Interviewer: A tryptophan on a target helix stands out at this site, ringed by binder side chains. The target is a DNA-binding XRE family transcriptional regulator from Nonomuraea soli.

Target: MRTTTAPPARRPMVRLRTSQWDRIKRAHGYTTDEACAQKLQVARTTITRIKSGDVEPSQKFIAALLWHFQGARFEDLFEVVVSSNAAEPTR

Starting minibinder: SEQEEEIKEEYLAVARQLKRQIKELEEEGELPAAGQLEGILRQIEEAIKRGDFSPESREQLLQAFQQHMFNVQVEIARRRAARREEEQ

In silico complex, binder last:
């Protein structure tokens, strides 16, 4: 139970680190995102949109990646942006 | 069966990964997060012990993994962000 009157927490944003995605693909012998999509049982367009930042990785996508790709680590493949205090450089 | 052997190997691989992550979290002092992963690990190990490699059981384990893994990573990120705010 919370003992403070803190405001509702913002929903965290998760983004795929695309260079690390390319690295884990090679480590598992995949040359295309389509092959990975088949392994993960997700649509290829879902991976494309996640890489572009148009779609946030779902819990299902993240779990599938970590479950099926041995050696994949969440902190290596994803970044989590928590709250507005994430230093956006825009003024 | 051949499908059951594949599922068993899948569970063993995930269990090894979870054991590694739990150890790292404990070394970092992230004990609540380690405890959440231990819960998932225990469920997987129980399925292996019972020989329960049904698709229904597998779906339940994946759903637990999905929920706990996300919660663990988000909570760790929140704590790291809060620590940096206090230090600055």
């Amino acid at each position: 139970m919370r003992t403070t009157t803190a405001p509702p927490a913002r929903r965290p944003m998760v983004r795929l680190r695309t260079s690390q995605w390319d690295r884990i693909k090679r480590a598992h012998g995949y040359t295309t995102d389509e092959a990975c999509a088949q392994k993960l049982q997700v649509a290829r367009t879902t991976i494309t949109r996640i890489k572009s930042g148009d779609v946030e990785p779902s819990q299902k996508f993240i779990a599938a990646l970590l479950w099926h790709f041995q050696g994949a680590r969440f902190e290596d493949l994803f970044e989590v942006v928590v709250s507005s205090n994430a230093a956006e450089p825009t003024r | 069966s051949e499908q059951e052997e594949e599922i068993k190997e899948e569970y063993l691989a995930v269990a090894r990964q979870l054991k590694r992550q739990i150890k790292e979290l404990e070394e970092e002092g992230e004990l609540p997060a380690a405890g959440q992963l231990e819960g998932i690990l225990r469920q997987i190990e129980e399925a292996i012990k019972r020989g329960d490699f049904s698709p229904e059981s597998r779906e339940q384990l994946l759903q637990a993994f999905q929920q706990h893994m996300f919660n663990v990573q988000v909570e760790i990120a929140r704590r790291r962000a809060a620590r940096r705010e206090e230090e600055q």

How does the binder meet it?

Designer: All three binder helices touch that tryptophan, the target's W67, and helix 3 continues toward the target's V80. Every structure and binding effect here is inferred by computation, not observed. Each step is built on, and compared with, the best design so far.

Interviewer: Do E10R and Q17N, in helix 1, make a better or a worse binder?

Designer: A worse one, by prediction. Binder E10 hydrogen-bonds to target W67; arginine bonds to its backbone instead and leans on target H68. The shorter N17 loses glutamine's hydrogen bonds to the target backbone at L66 and A72. Either change could be responsible.

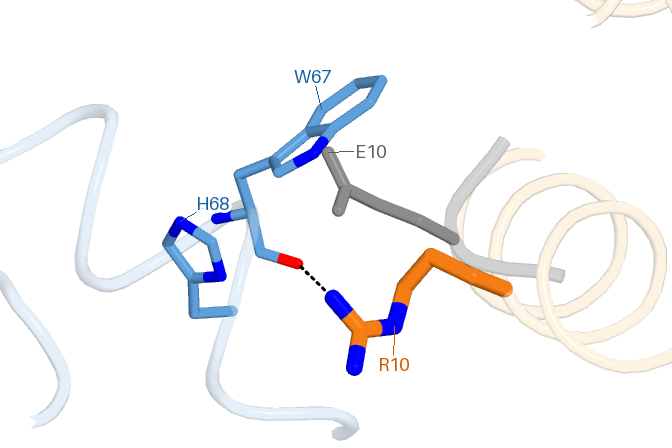
E10R beside target W67 and H68, with the old side chain gray, the new one orange and target residues blue. Dashes in these pictures mark polar contacts in a single prediction; the description keeps to bonds found in a majority of the models.

Interviewer: Is V14Q with E85A neutral for binding?

Designer: No, it's predicted to be highly detrimental. Binder V14 rests against target W67, while E85, in helix 3, only grazes target S83. The variant cannot be placed reliably. I suspect the longer glutamine fits poorly, but the pair leaves that open.

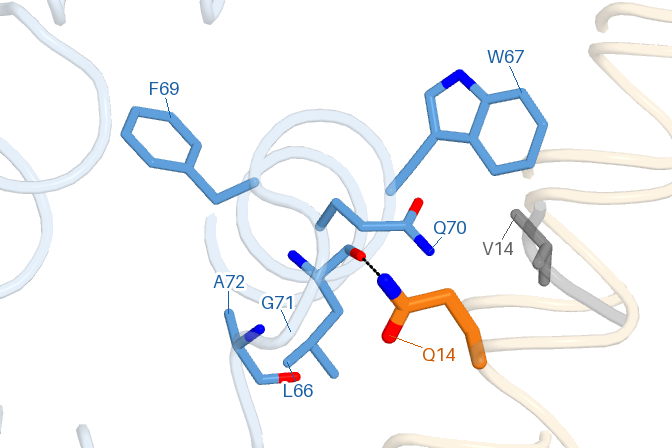
V14Q with target L66, W67 and Q70 among the surrounding residues.

Interviewer: Do Y11V and M69N strengthen or weaken the complex?

Designer: They weaken it in the model. Binder Y11 lies against target W67, and M69, in helix 3, against target L66. Both smaller replacements hardly reach those partners, which suggests lost hydrophobic contact.

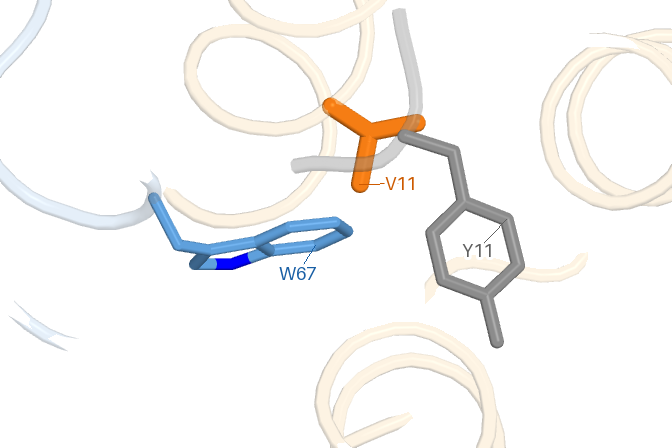
Y11V next to target W67.

Interviewer: Is binding gained or reduced with A81Q?

Designer: Gained, as computed, so we carry it forward. Neither alanine nor glutamine makes a lasting target contact from this spot late in helix 3, so the contacts don't explain it.

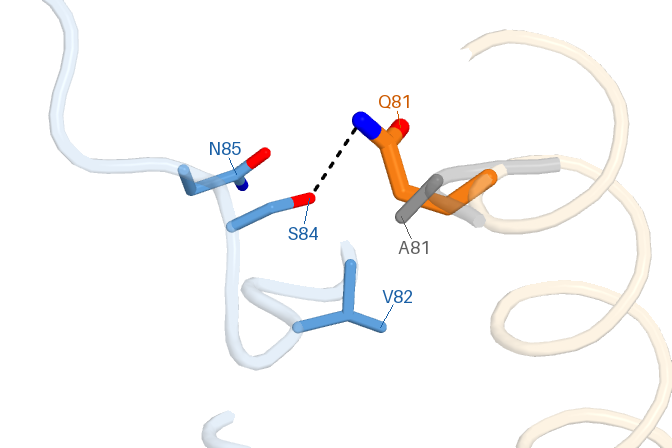
A81Q near target V82, S84 and N85.

Interviewer: Is the binder better or worse with Q17L and M69V?

Designer: Much worse, the prediction says. Binder Q17, by now only brushing the target, becomes a leucine resting on target L66, while V69 largely gives up methionine's contact with that residue. Valine also suits helices less well, though neither substitution is isolated.

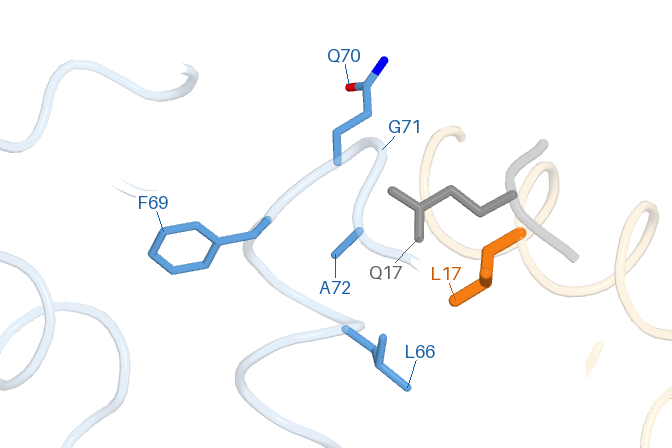
Q17L with target L66 and the stretch from F69 to A72.

Interviewer: Are I44S and L62M a neutral pair?

Designer: No, they're expected to do great harm, and the binder's position becomes uncertain. Its I44, in helix 2, and L62, in helix 3, both press against target W67. A small polar serine and a more flexible methionine may loosen that hydrophobic cradle.

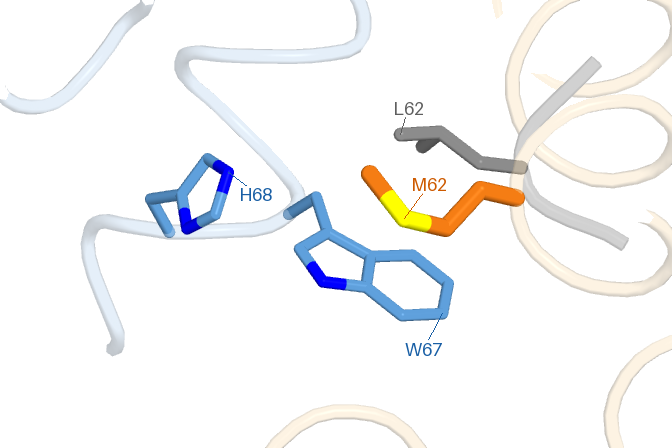
L62M near target W67 and H68.

Interviewer: Does E10L strengthen or weaken the complex?

Designer: It sharply weakens the modelled complex. Leucine touches target W67 and H68 but cannot make glutamate's hydrogen bond to W67. Nonpolar contact seems a poor exchange here.

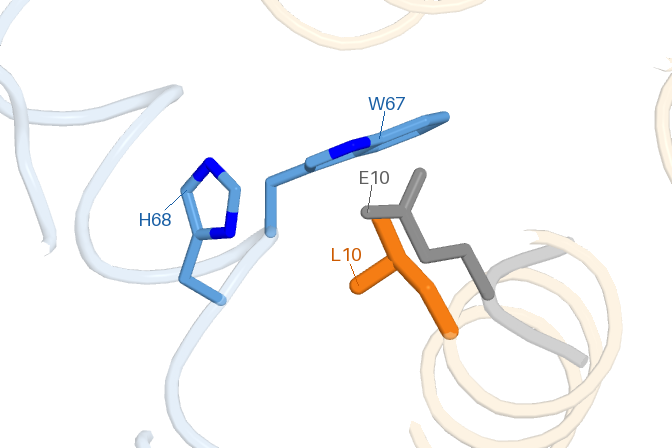
E10L alongside target W67 and H68.

Interviewer: And with E10I, is binding gained or reduced?

Designer: Greatly reduced, by prediction, with no dependable binding arrangement. Isoleucine likewise cannot supply that hydrogen bond, which supports a need for glutamate's polar tip.

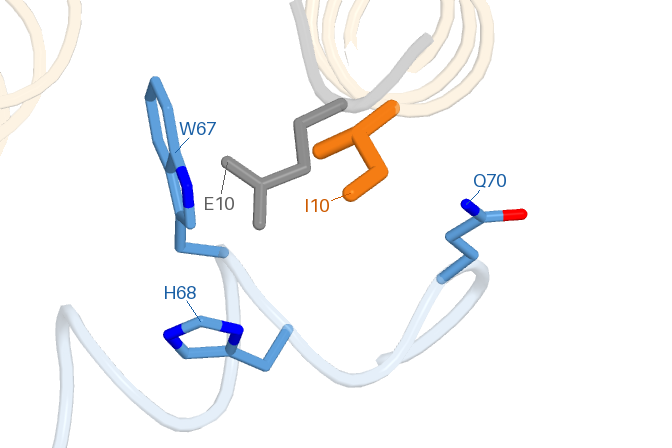
E10I with target W67, H68 and Q70.

Interviewer: Do L61R and R80K, in helix 3, give a better or a worse binder?

Designer: A far worse one in the model, with no clear placement. Binder L61 only skims target W67, but a charge there might disturb the helix bundle. Binder R80 forms a salt bridge with target E75; lysine keeps the charge with less reach. I can't separate their effects.

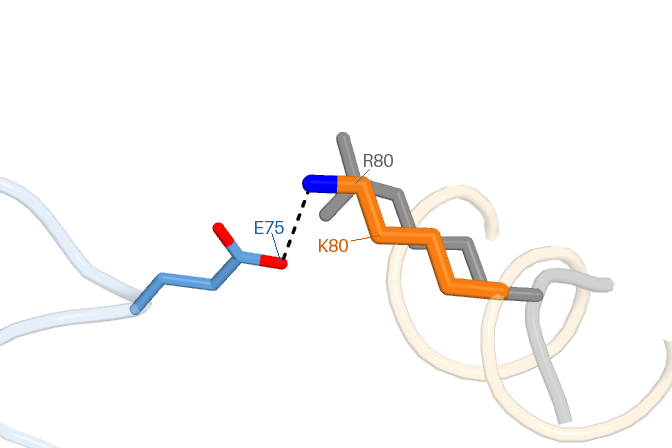
R80K opposite target E75.

Interviewer: Is Q17P with F65W neutral?

Designer: No, it's predicted to be beneficial, and both stay. Proline rests on target G71, where glutamine made only glancing contact. Binder W65, in helix 3, retains phenylalanine's contacts with target A63, L66 and W67, and its ring NH can donate the new hydrogen bond to the A63 backbone. Binder M69 loses its contact with target L66. Proline usually strains a helix, so the tryptophan is a tempting explanation, but the credit belongs to the pair.

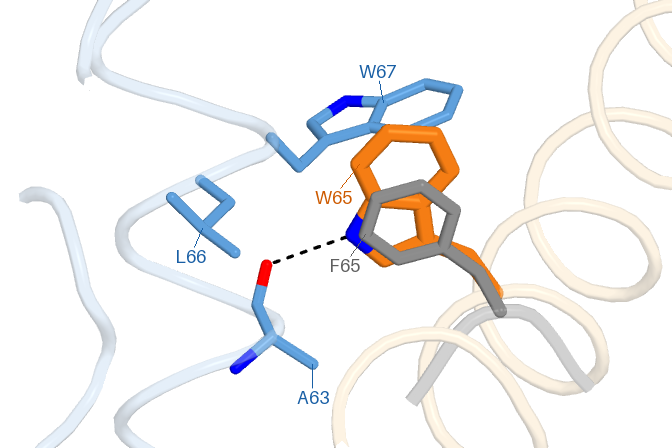
F65W against target A63, L66 and W67.

Interviewer: Does A77V strengthen or weaken the complex?

Designer: Neither, as computed, so alanine stays. From helix 3, alanine touches target E75, and valine adds target F74 and V80. Meanwhile, binder R80 replaces R20 near the like-charged target R73. The extra contact brings no evident benefit.

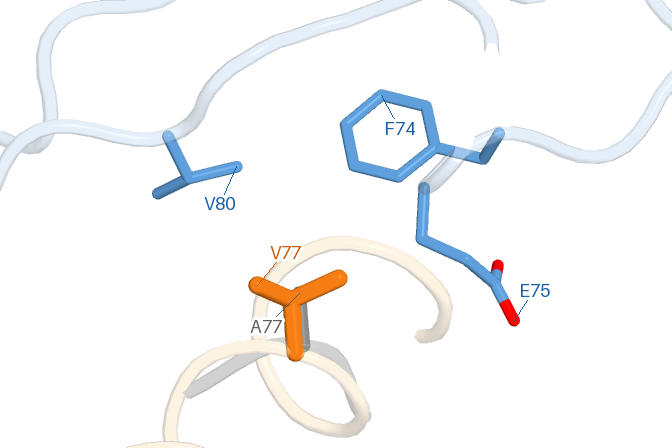
A77V among target F74, E75 and V80.

Interviewer: Is binding gained or reduced with V14N and V74L?

Designer: Gained, by prediction, and both join the best design so far. Binder N14 keeps valine's contact with target W67, hydrogen-bonds to its backbone and reaches target Q70. In helix 3, L74 meets target V80 where valine met target F74, which binder F70 now touches. Either substitution could contribute.

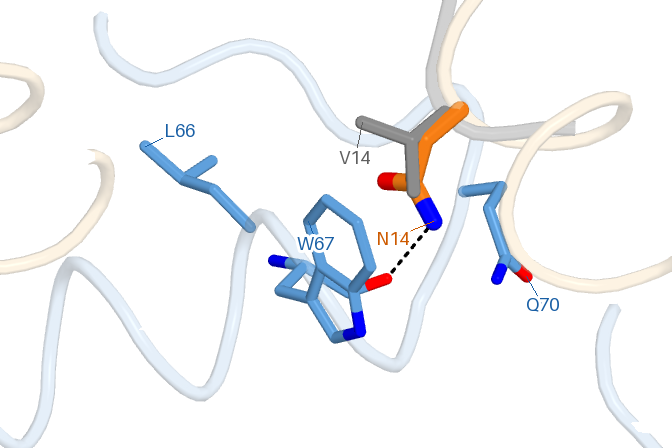
V14N with target L66, W67 and Q70.

Interviewer: Better or worse with R58K and R80L?

Designer: Far worse in the prediction, which finds no convincing fit. Binder R58, in helix 3, only brushes target W67 and H68, whereas leucine at 80 cannot form the salt bridge to target E75. Both steps replacing R80 fare badly, hinting that arginine matters, though each includes another substitution.

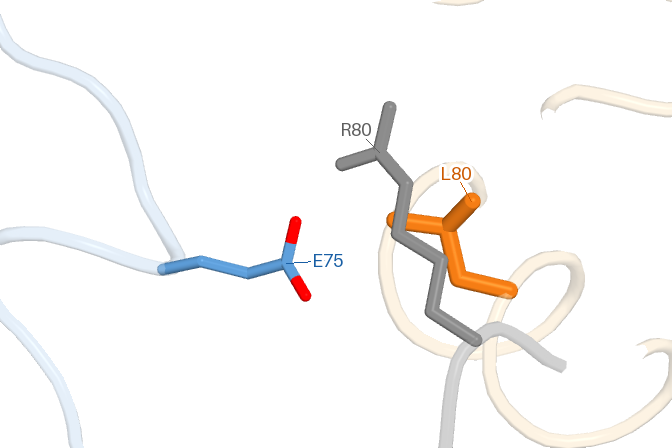
R80L near target E75, with the variant overlaid on the earlier design's pose.

Interviewer: Is A13M with L62A a neutral change?

Designer: No, it's modelled as very damaging, and the docking is unreliable. Binder A13 sits against target Q70, where methionine may be too bulky. Alanine at 62 removes most of a side chain supporting target W67. Crowding, a cavity or both could be at work.

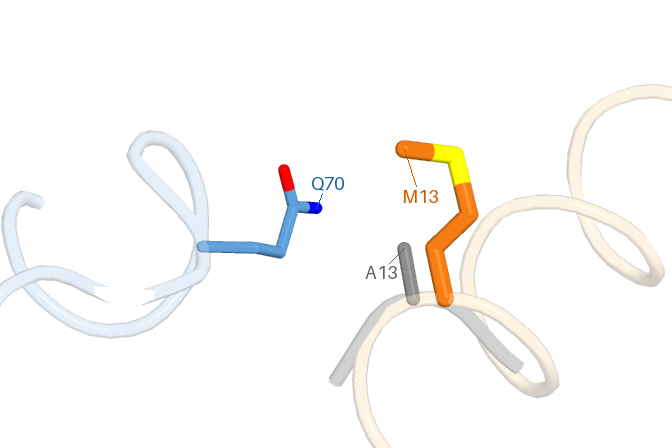
A13M beside target Q70, with the variant overlaid on the earlier design's pose.

Interviewer: Does N14L strengthen or weaken the complex?

Designer: It's predicted to weaken it greatly. Leucine still touches target W67 but loses the backbone hydrogen bond and the contact with target Q70. Binder I44 also slips off W67 as R58 moves in. Asparagine's compact amide appears to suit this spot better than a similarly sized hydrocarbon.

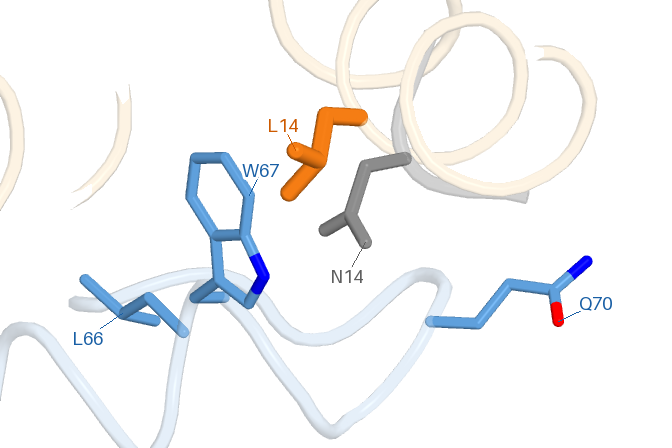
N14L with target L66, W67 and Q70.

Interviewer: Is binding gained or reduced with E10Q and N14D?

Designer: Heavily reduced, as computed, with no trustworthy placement. Both original binder residues hydrogen-bond to target W67. Glutamine removes the charge at 10, and aspartate at 14 cannot donate to a backbone carbonyl. Shapes hardly change, so charge or hydrogen bonding is the likely cause, at either position.

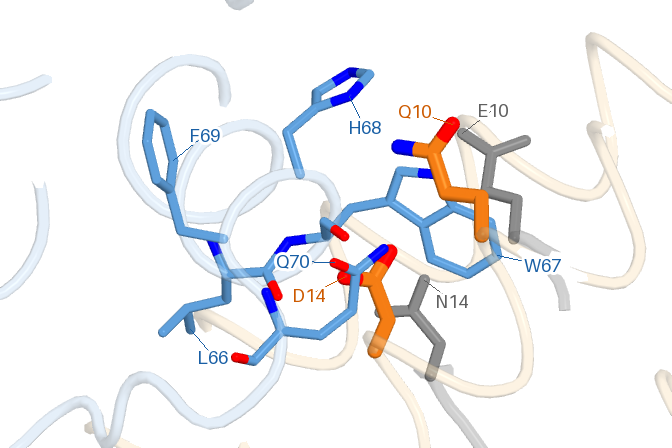
N14D and E10Q beside target L66 through Q70, with the variant overlaid on the earlier design's pose.

Interviewer: Which design comes out best overall?

Designer: The one carrying V14N, Q17P, F65W, V74L and A81Q. It is predicted to bind far better than the start, with a confidently modelled interface.

Final design: SEQEEEIKEEYLANARPLKRQIKELEEEGELPAAGQLEGILRQIEEAIKRGDFSPESREQLLQAWQQHMFNVQLEIARRRQARREEEQ

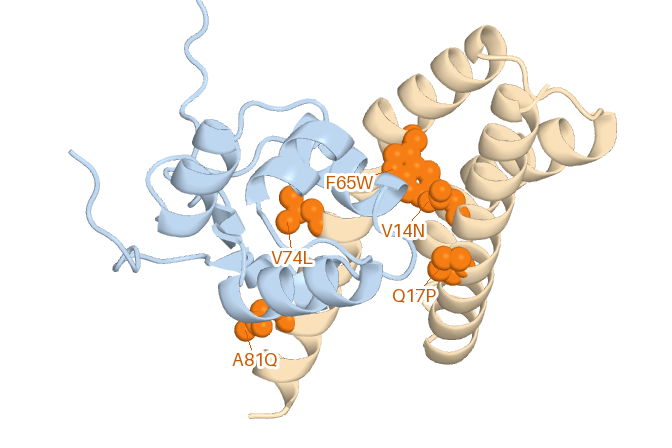
The whole final complex, with the target pale blue, the binder pale orange and side chains that differ from the start as orange spheres.

Interviewer: What does this target want from a binder?

Designer: The predictions favor surrounding target W67 with hydrophobic binder side chains at Y11, I44, L62 and W65, plus hydrogen bonds from E10 and N14. Glutamate at 10 and asparagine at 14 have the most direct support, since substitutions of each alone fare badly.

On evidence from paired changes, they also favor a small A13 and compact P17 against the target's Q70–G71 loop, L74 against target V80, and R80 opposite target E75. Binder F70's hydrophobic contacts and E24's salt bridge to target R73 belong to the interface but go untested. Q81 helps for unexplained reasons.

They argue against nonpolar replacements for E10 or N14, shrinking the side chains around target W67, and giving up R80.